Engineer: The starting design is a nanobody against a phage tail tube protein, with each chain numbered sequentially rather than by an antibody scheme.

Target: MEILNIDGTALPAPSAYKVQLSDLDSSGTGRTEDGVLVRERVRGGVAKISVGWAALSTADCAKVLNATAPDSMTVQYFFGGVRTAKMYAGDRTADLKAARDGQAVWEVAVNLIEF

Starting nanobody: QVQLQESGGGLVQPGGSLRLSCAASGSDFSENSLGWYRQAPGKQREQVATIFDFGPPVYADSVKGRFTISRDNAKNTVYLQMNSLKPEDTAVYYCNAYRIDSDGDISSSWGQGTQVTVSS

Co-folded model of the target and the binder:
């Protein structure tokens, strides 16, 4: 299943996949002396995608790292349906976990953060 | 860290069935995505099936309709029911537990594997 697409490139099926949506409030948000919330929402539904691959080949590891290298990406992802957002990559890791029988096993993790 | 132990592998004839189990210990199992992977000699380890925290499981195309992943969080166990087995299913099968926390940090654990051999 292809649940993550970056700039038109479908990524390998992940081992773990989490989407968090947050609202962005302004510094004017606060509570009155009576405890009533005054909320100044700047933007709703800002996405953070945390995705991990437990066992990628060297080629697929490179595919993921290359797709997430640009400063800005158009990301298609699944969260209750297909969504599209402009995102940047936060932390990215690629760990070589095994090289057995001449076959590498890469563990890769990427955070994608909506602008 | 989750520690994982696979069981249920063995020798089976084509068309037969096996059920693999992967018992977990050490931490809260329910926060992990769980998967089965397999590796034949000289081949790349491949994802067979993954069950996420929430949502439908994902299967490799080569096993769809034949294999079923499930989990029992009360028993800290993930299962792989393998039906209609074929010689190309012969491999060492590995269990993986993968967790992403709220900060995006990962934790990954592998079992030591269980051999499945399908021979005519």
């Amino acid at each position: 299943m292809e649940i993550l697409n970056i700039d038109g490139t479908a990524l390998p099926a992940p081992s773990a996949y989490k989407v968090q949506l947050s609202d962005l409030d302004s510094s004017g948000t606060g509570r009155t002396e009576d405890g009533v919330l005054v909320r100044e929402r700047v933007r709703g539904g800002v996405a953070k995608i945390s995705v991990g691959w437990a066992a990628l080949s060297t080629a697929d590891c490179a595919k993921v790292l290359n797709a997430t290298a640009p400063d800005s990406m158009t990301v298609q992802y699944f969260f209750g349906g297909v969504r599209t957002a402009k995102m940047y990559a936060g932390d990215r890791t690629a760990d070589l976990k095994a090289a057995r029988d001449g076959q590498a096993v890469w563990e890769v993790a990427v955070n994608l953060i909506e602008f | 860290q989750v520690q994982l132990q696979e069981s249920g592998g063995g020798l089976v004839q084509p068309g037969g069935s096996l059920r693999l189990s992967c018992a977990a210990s050490g931490s809260d199992f329910s926060e992990n995505s769980l998967g089965w992977y397999r590796q034949a000699p000289g081949k790349q380890r491949e994802q067979v099936a993954t069950i996420f925290d929430f949502g439908p499981p994902v299967y490799a195309d080569s096993v769809k309709g034949r294999f079923t992943i499930s989990r029992d969080n009360a028993k800290n166990t993930v299962y792989l029911q393998m039906n209609s087995l074929k010689p190309e299913d012969t491999a060492v099968y590995y269990c993986n537990a993968y967790r992403i926390d709220s900060d995006g940090d990962i934790s990954s654990s592998w079992g030591q594997g269980t051999q499945v051999t399908v021979s005519s």

How does it sit?

Analyst: All structures and binding outcomes here are predictions, untested by experiment. The binder's CDR3 lies across the target's strands, with Tyr98 against target Ser15, Ala16, Gly52, Ala54 and Glu107, and Ile100 against target Ala16, Ser50 and Val51. CDR1 and CDR2 meet target Ser15 and Ala16, while framework Tyr37 and Gln47 hydrogen-bond to target Ser15 and the Pro14 backbone. This design is our initial reference, and mutations are always in the binder.

Engineer: What does Ser33→Tyr + Asn96→Leu + Tyr98→Leu + Asp101→Tyr do?

Analyst: Predicted affinity decreases sharply, and the mutant has no reliable pose. Leucine replaces the broad ring of Tyr98, and CDR1 gains bulk beside target Ala16, but no single cause can be identified.

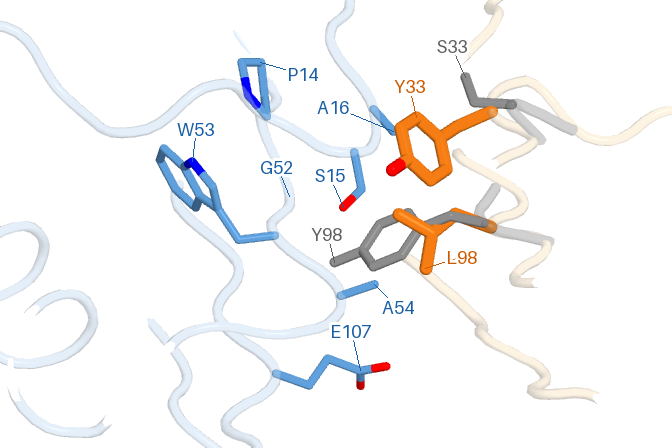
Tyr98→Leu and Ser33→Tyr overlaid on the reference pose near target Ser15, Ala16 and Glu107, with old side chains gray, new ones orange and target residues blue. These views use one predicted model apiece and draw its polar contacts as dashes; the text counts only contacts that most of the models share.

Engineer: And Ser33→Asp + Thr50→Ile + Ser102→Gly + Gly104→Lys?

Analyst: It is a poorer predicted binder. Binder Asp33 gains a hydrogen bond to the target's Tyr17 backbone, and Asp103 a salt bridge to target Lys48. However, Ile50 only grazes target Ser15, Gln47 loses its hydrogen bond and Phe52 leaves target Ala16. Those losses may outweigh the gains.

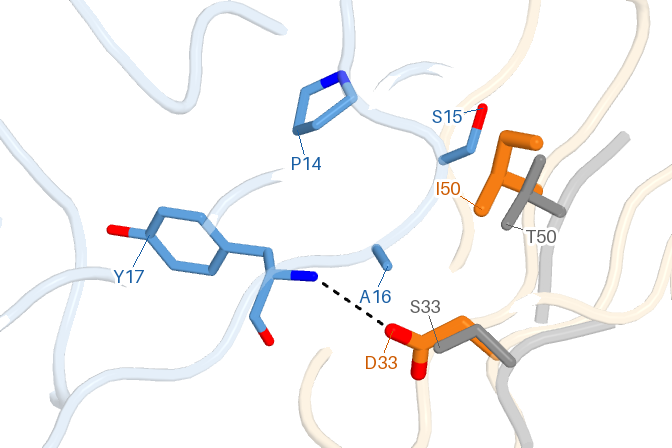
Ser33→Asp and Thr50→Ile beside target Pro14 through Tyr17.

Engineer: How about Ser33→Tyr + Phe52→Val + Asn96→Tyr + Ser108→Asn?

Analyst: That is computed to be strongly unfavorable, with no dependable placement. It removes the CDR2 ring resting on target Ala16, adds rings elsewhere and alters the serine bonded to target Glu107. Any of these could contribute.

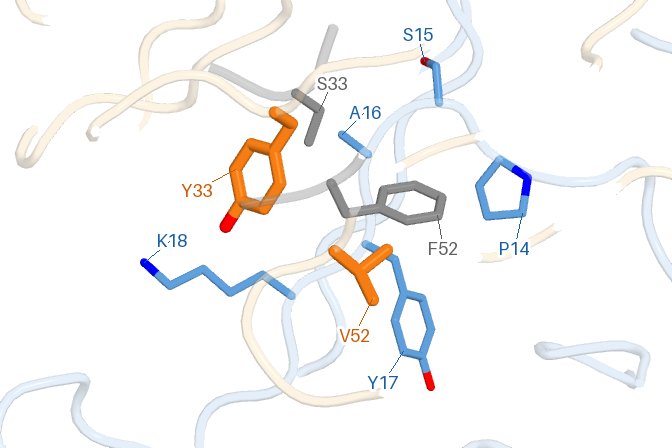
Ser33→Tyr and Phe52→Val near target Pro14 through Lys18.

Engineer: What about Tyr98→Lys + Ile100→Leu, both in CDR3?

Analyst: Predicted affinity decreases greatly, and the pose is uncertain. Both original residues cover small, uncharged side chains around target Ala16. Burying a charge there could be costly, and leucine branches differently from isoleucine.

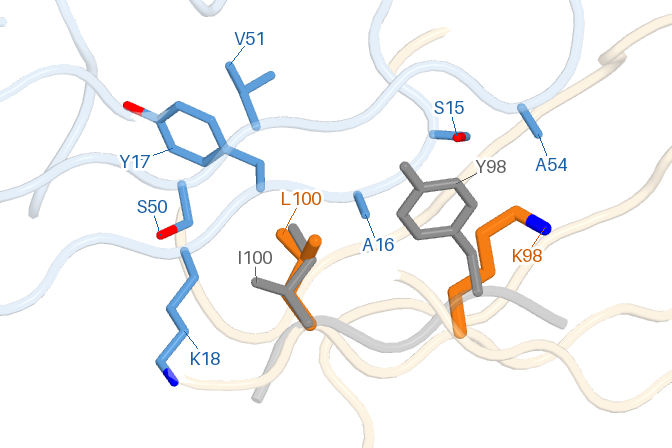
Tyr98→Lys and Ile100→Leu with target Ala16, Ser50 and Val51.

Engineer: Take Thr50→Ile + Phe52→Ile + Tyr98→Arg + Ile100→Ser.

Analyst: This is a much poorer predicted binder, with no trustworthy pose. Again binder position 98 turns positive, while Ser100 offers little nonpolar surface to target Val51. The CDR2 mutations also alter side chains facing target Ser15 and Ala16, so the blame cannot be divided.

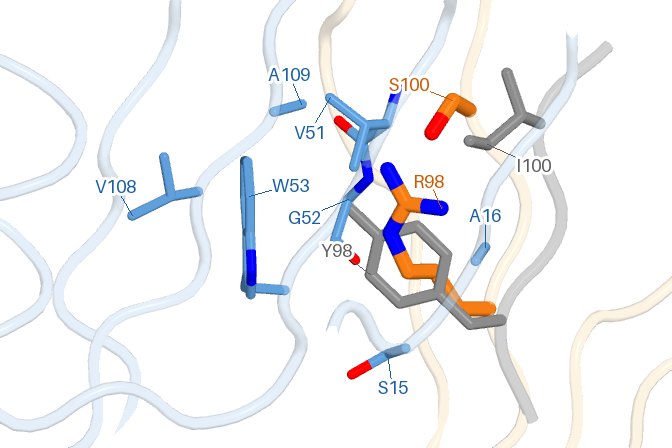
Tyr98→Arg and Ile100→Ser overlaid on the reference pose near target Ala16, Val51 and Gly52.

Engineer: How does Asn96→Arg + Ile100→Val + Asp103→Ser + Ser108→Gly fare?

Analyst: Predicted affinity decreases, and the binding mode is unresolved. Glycine lacks the hydroxyl that Ser108 can offer target Glu107, and arginine puts a long charged chain where Asn96 skims target Ala54. Either might matter.

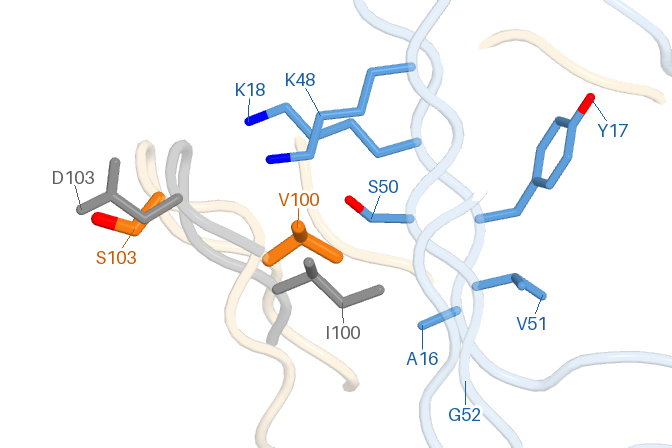
Ile100→Val and Asp103→Ser near target Ala16, Lys48 and Val51.

Engineer: And Thr50→Tyr + Tyr98→Ile + Ile100→Val + Ser102→Asp?

Analyst: Predicted affinity is essentially unchanged, so the reference stays. Binder Tyr50 still meets target Ser15, but Ile98 gives up target Gly52, Glu107 and a hydrogen bond to the Val108 backbone, and Val100 loses target Val51. Meanwhile, Asp102 forms a salt bridge with target Lys18 and a backbone hydrogen bond with Lys48, possibly compensating. Tyr98 is evidently replaceable in some combinations.

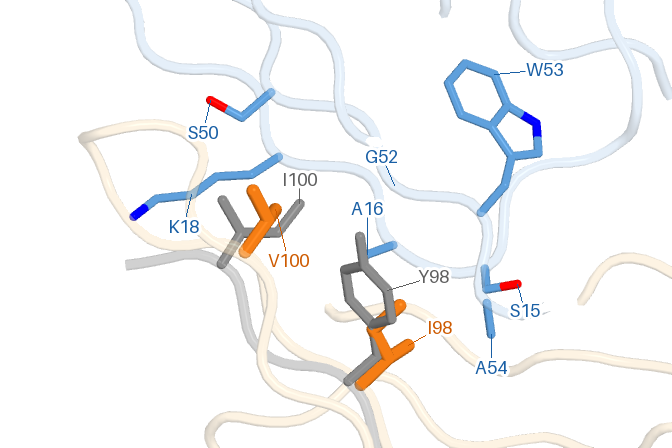
Tyr98→Ile and Ile100→Val with target Ser15, Ala16, Ser50 and Ala54.

Engineer: What comes of Ser33→Ile + Tyr98→Ser + Ser102→Asn + Ser108→Asp?

Analyst: The combination is computed to be highly unfavorable, and no pose is credible. Aspartate replaces a serine that hydrogen-bonds to target Glu107, so charge repulsion is plausible. Binder position 98 also becomes small and polar, confounding that reading.

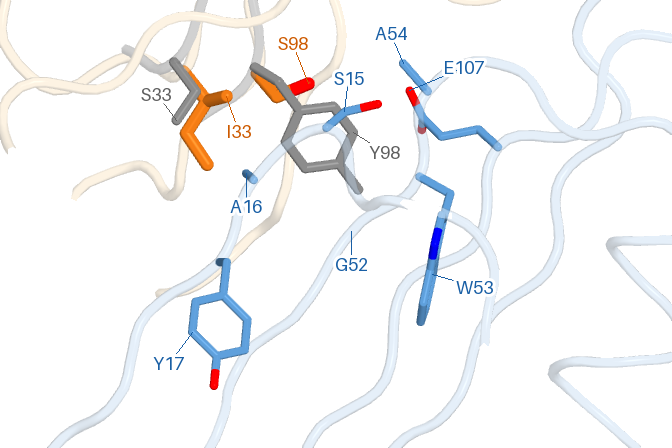
Tyr98→Ser and Ser33→Ile overlaid on the reference pose near target Ser15, Ala16 and Glu107.

Engineer: What happens with Ser33→Thr + Ser108→Tyr?

Analyst: The mutant is a poorer predicted binder. Tyr108 reaches the target's Trp53 backbone and lies against Ala54 and Glu107, but the serine's hydrogen bond to Glu107 disappears, as does binder Tyr98's contact with it. Thr33 also loses the packing on target Ala16. The added ring may displace useful interactions.

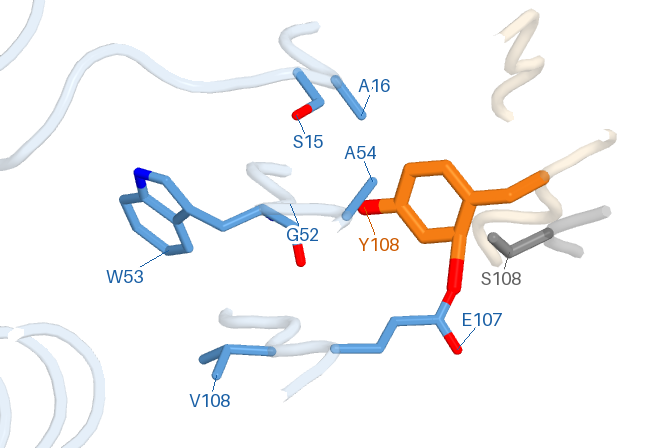
Ser108→Tyr beside target Trp53, Ala54 and Glu107.

Engineer: Consider Thr50→Phe + Phe52→Ile + Asn96→Asp + Gly104→Thr.

Analyst: There is a large decrease in predicted affinity, with no settled pose. CDR2 loses a hydroxyl beside target Ser15 and a ring beside Ala16, while CDR3 gains a charge near target Ala54. Their separate effects are unknown.

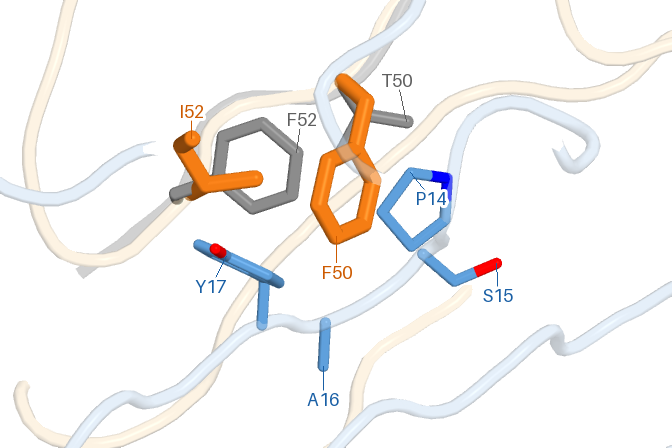
Phe52→Ile and Thr50→Phe overlaid on the reference pose near target Pro14 through Tyr17.

Engineer: And Thr50→Asn + Ser102→Asp?

Analyst: Predicted affinity increases greatly, making this the new reference. In CDR2, Asn50 keeps the packing on target Ser15 and adds a hydrogen bond to its backbone, while Phe52 gains target Pro14. In CDR3, Asp102 turns a glancing contact with target Lys18 into a salt bridge. Both polar groups find suitable partners, probably helped by leaving the neighboring packing residues intact.

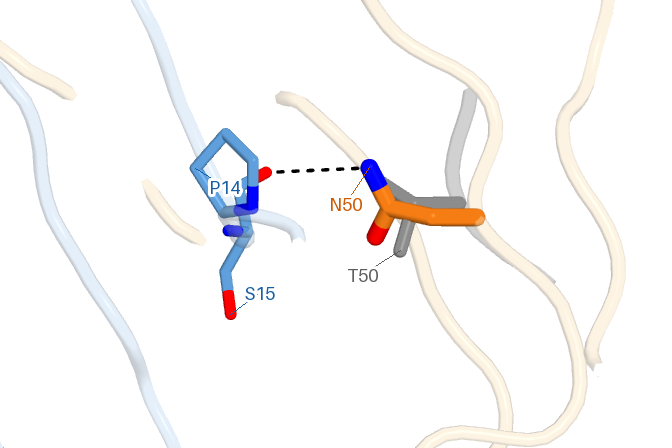
Thr50→Asn beside target Pro14 and Ser15.

Engineer: From there, what does Val58→Asn + Tyr98→Ala + Asp103→Ser + Gly104→Pro do?

Analyst: It is a better predicted binder and becomes the reference, keeping all four mutations. Ala98 retains only target Ser15, and binder Asn50 loses its hold there. But where glycine hardly engaged, Pro104 rests on target Asp91, Ala109, Val110 and Asn111. Binder Asp102 now pairs with target Lys48 and bonds through its backbone to Asn111, Ile106 gains target Gly52, and Asn58 meets target Ile3. Proline may stiffen CDR3 while the smaller alanine lets it settle, though neither is isolated.

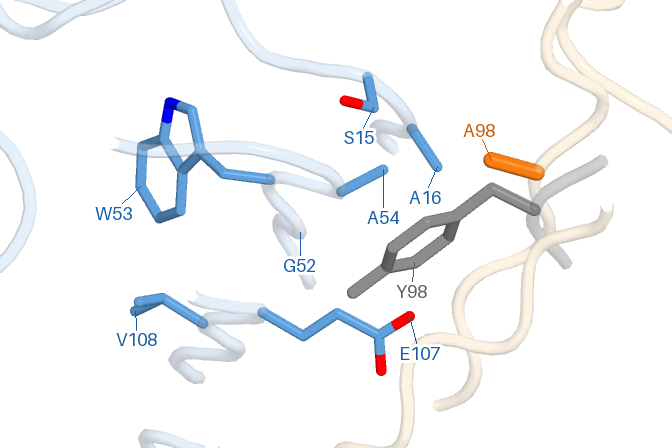
Tyr98→Ala with target Ser15, Ala16, Gly52 and Glu107.

Engineer: How about Ser33→Gly + Ala98→Val + Ile100→Asn + Asp102→Phe?

Analyst: It is computed to be very unfavorable, with no convincing pose. Phenylalanine cannot make Asp102's salt bridge to target Lys48, and asparagine puts a polar amide where Ile100 covers target Ala16, Tyr17, Ser50 and Val51. Both are plausible costs.

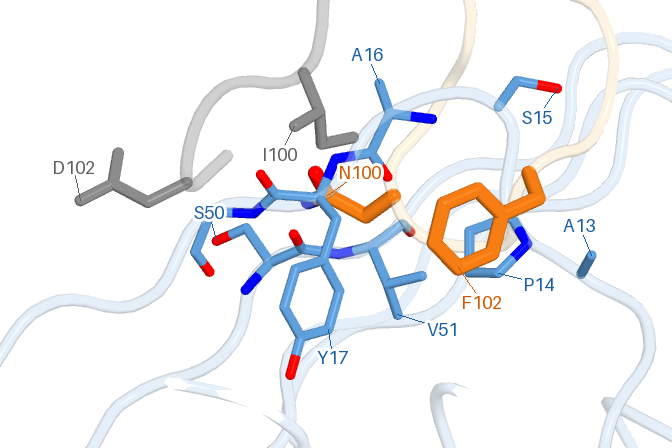
Ile100→Asn and Asp102→Phe overlaid on the reference pose near target Ala16, Lys18 and Val51.

Engineer: What about Asn50→Ser + Phe54→Leu + Pro104→Leu + Ile106→Trp?

Analyst: Predicted affinity decreases. Binder Leu104 keeps proline's partners, Trp106 adds target Ala109, and CDR3 gains backbone hydrogen bonds. Yet Leu54 loses phenylalanine's contact with target Tyr17, Ile100 also leaves Tyr17, and Gln47 and Asn58 release target Pro14 and Ile3, respectively. The CDR3 gains seem not to repay these losses.

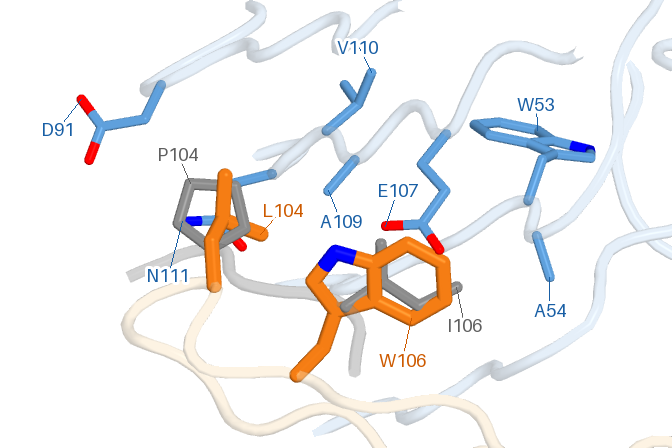
Ile106→Trp and Pro104→Leu near target Trp53, Asp91, Ala109 and Asn111.

Engineer: And Phe52→Tyr + Pro56→Leu + Arg99→Lys + Ile106→Leu?

Analyst: This set is computed to be favorable and becomes the reference. Tyr52 preserves the ring's contacts with target Ile3, Pro14, Ala16 and Tyr17, adding a hydrogen bond to the Pro14 backbone. Leu56 reaches the hydrophobic target residues Met1 and Phe78, where proline had no stable contact. Binder Asn50 regains its bond to target Ser15, though Asn58 leaves target Ile3. Lys99 and Leu106 keep their predecessors' contacts, so CDR2 is the likelier source of improvement.

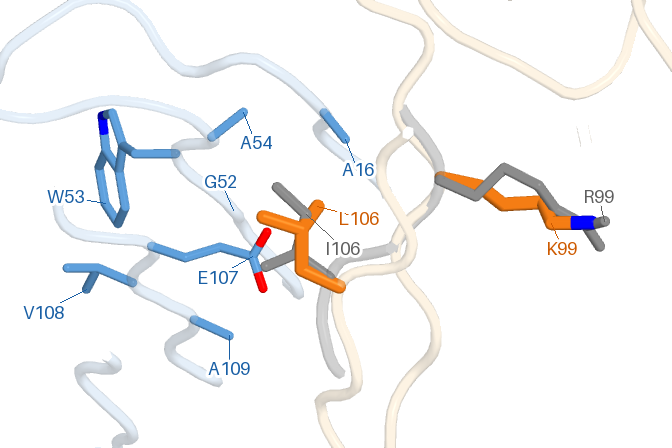
Ile106→Leu and Arg99→Lys near target Ala16, Gly52, Trp53 and Glu107.

Engineer: What does Tyr52→Pro + Ala98→Val do?

Analyst: It gives a far poorer predicted binder. Val98 adds target Ala16, but Pro52 keeps none of tyrosine's contacts. Binder Phe54 and Leu56 both leave target Phe78, and Gln47 shifts its hydrogen bond from target Pro14 to Ser15. Proline may both remove an anchor and reshape CDR2.

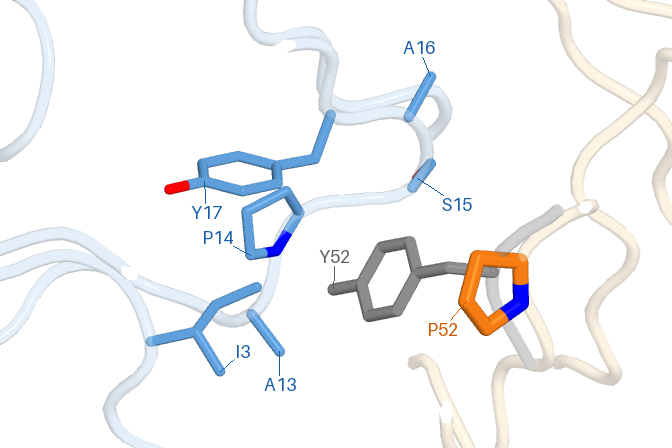
Tyr52→Pro with target Ile3, Pro14, Ala16 and Tyr17.

Engineer: And Ile100→Tyr + Ser103→Arg?

Analyst: Predicted affinity decreases steeply, leaving the pose in doubt. Tyrosine may be too large for isoleucine's place between target Ala16 and Val51. Arginine replaces a serine that just brushes target Asn111, and might be repelled by the nearby target Lys48.

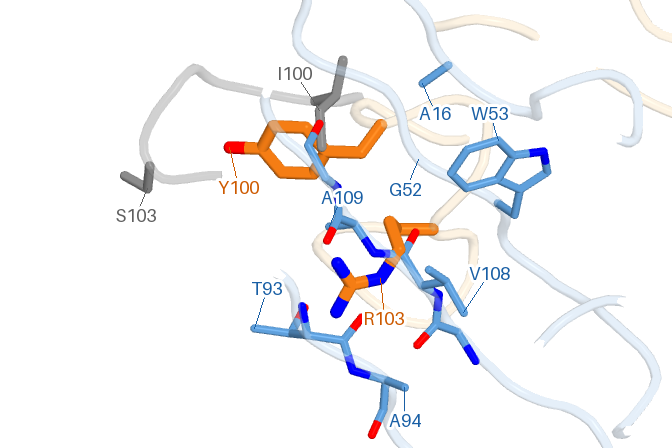
Ile100→Tyr and Ser103→Arg overlaid on the reference pose near target Ala16, Gly52 and Ala109.

Engineer: Which design is best overall?

Analyst: The current reference, a far better predicted binder than the start, with a confidently modelled interface. It carries Thr50→Asn + Phe52→Tyr + Pro56→Leu + Val58→Asn + Tyr98→Ala + Arg99→Lys + Ser102→Asp + Asp103→Ser + Gly104→Pro + Ile106→Leu.

Its sequence: QVQLQESGGGLVQPGGSLRLSCAASGSDFSENSLGWYRQAPGKQREQVANIYDFGLPNYADSVKGRFTISRDNAKNTVYLQMNSLKPEDTAVYYCNAAKIDDSPDLSSSWGQGTQVTVSS

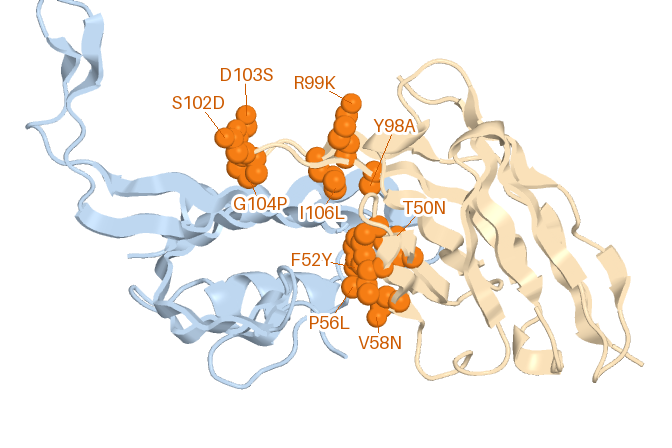
The final complex, with the target pale blue, the binder pale orange and side chains that differ from the start as orange spheres.

Engineer: So what does this target want from a binder?

Analyst: In CDR2, the predictions favor Asn50 bonding to the target's Ser15 backbone, a tyrosine at 52 that covers and bonds to target Pro14, and hydrophobic Phe54 and Leu56 over target Tyr17, Phe78 and Met1.

In CDR3, they favor Ile100 on target Ala16 and Val51, an acid at 102 near the target's lysines, Pro104 against target Ala109 to Asn111, and an aliphatic side chain at 106 over target Gly52 to Ala54. Binder position 98 can be as small as alanine in that setting, and Ser108 supplies a hydroxyl to target Glu107. Framework Tyr37, Gln44, Gln47 and Trp110 support the loops with contacts of their own.

They disfavor mutants that lose the binder's ring at 52, put a positive charge at 98, make 100 polar or bulky, or replace Ser33, Asn96 or Ser108. Since every mutation comes with others, these are patterns across combinations rather than proven single effects.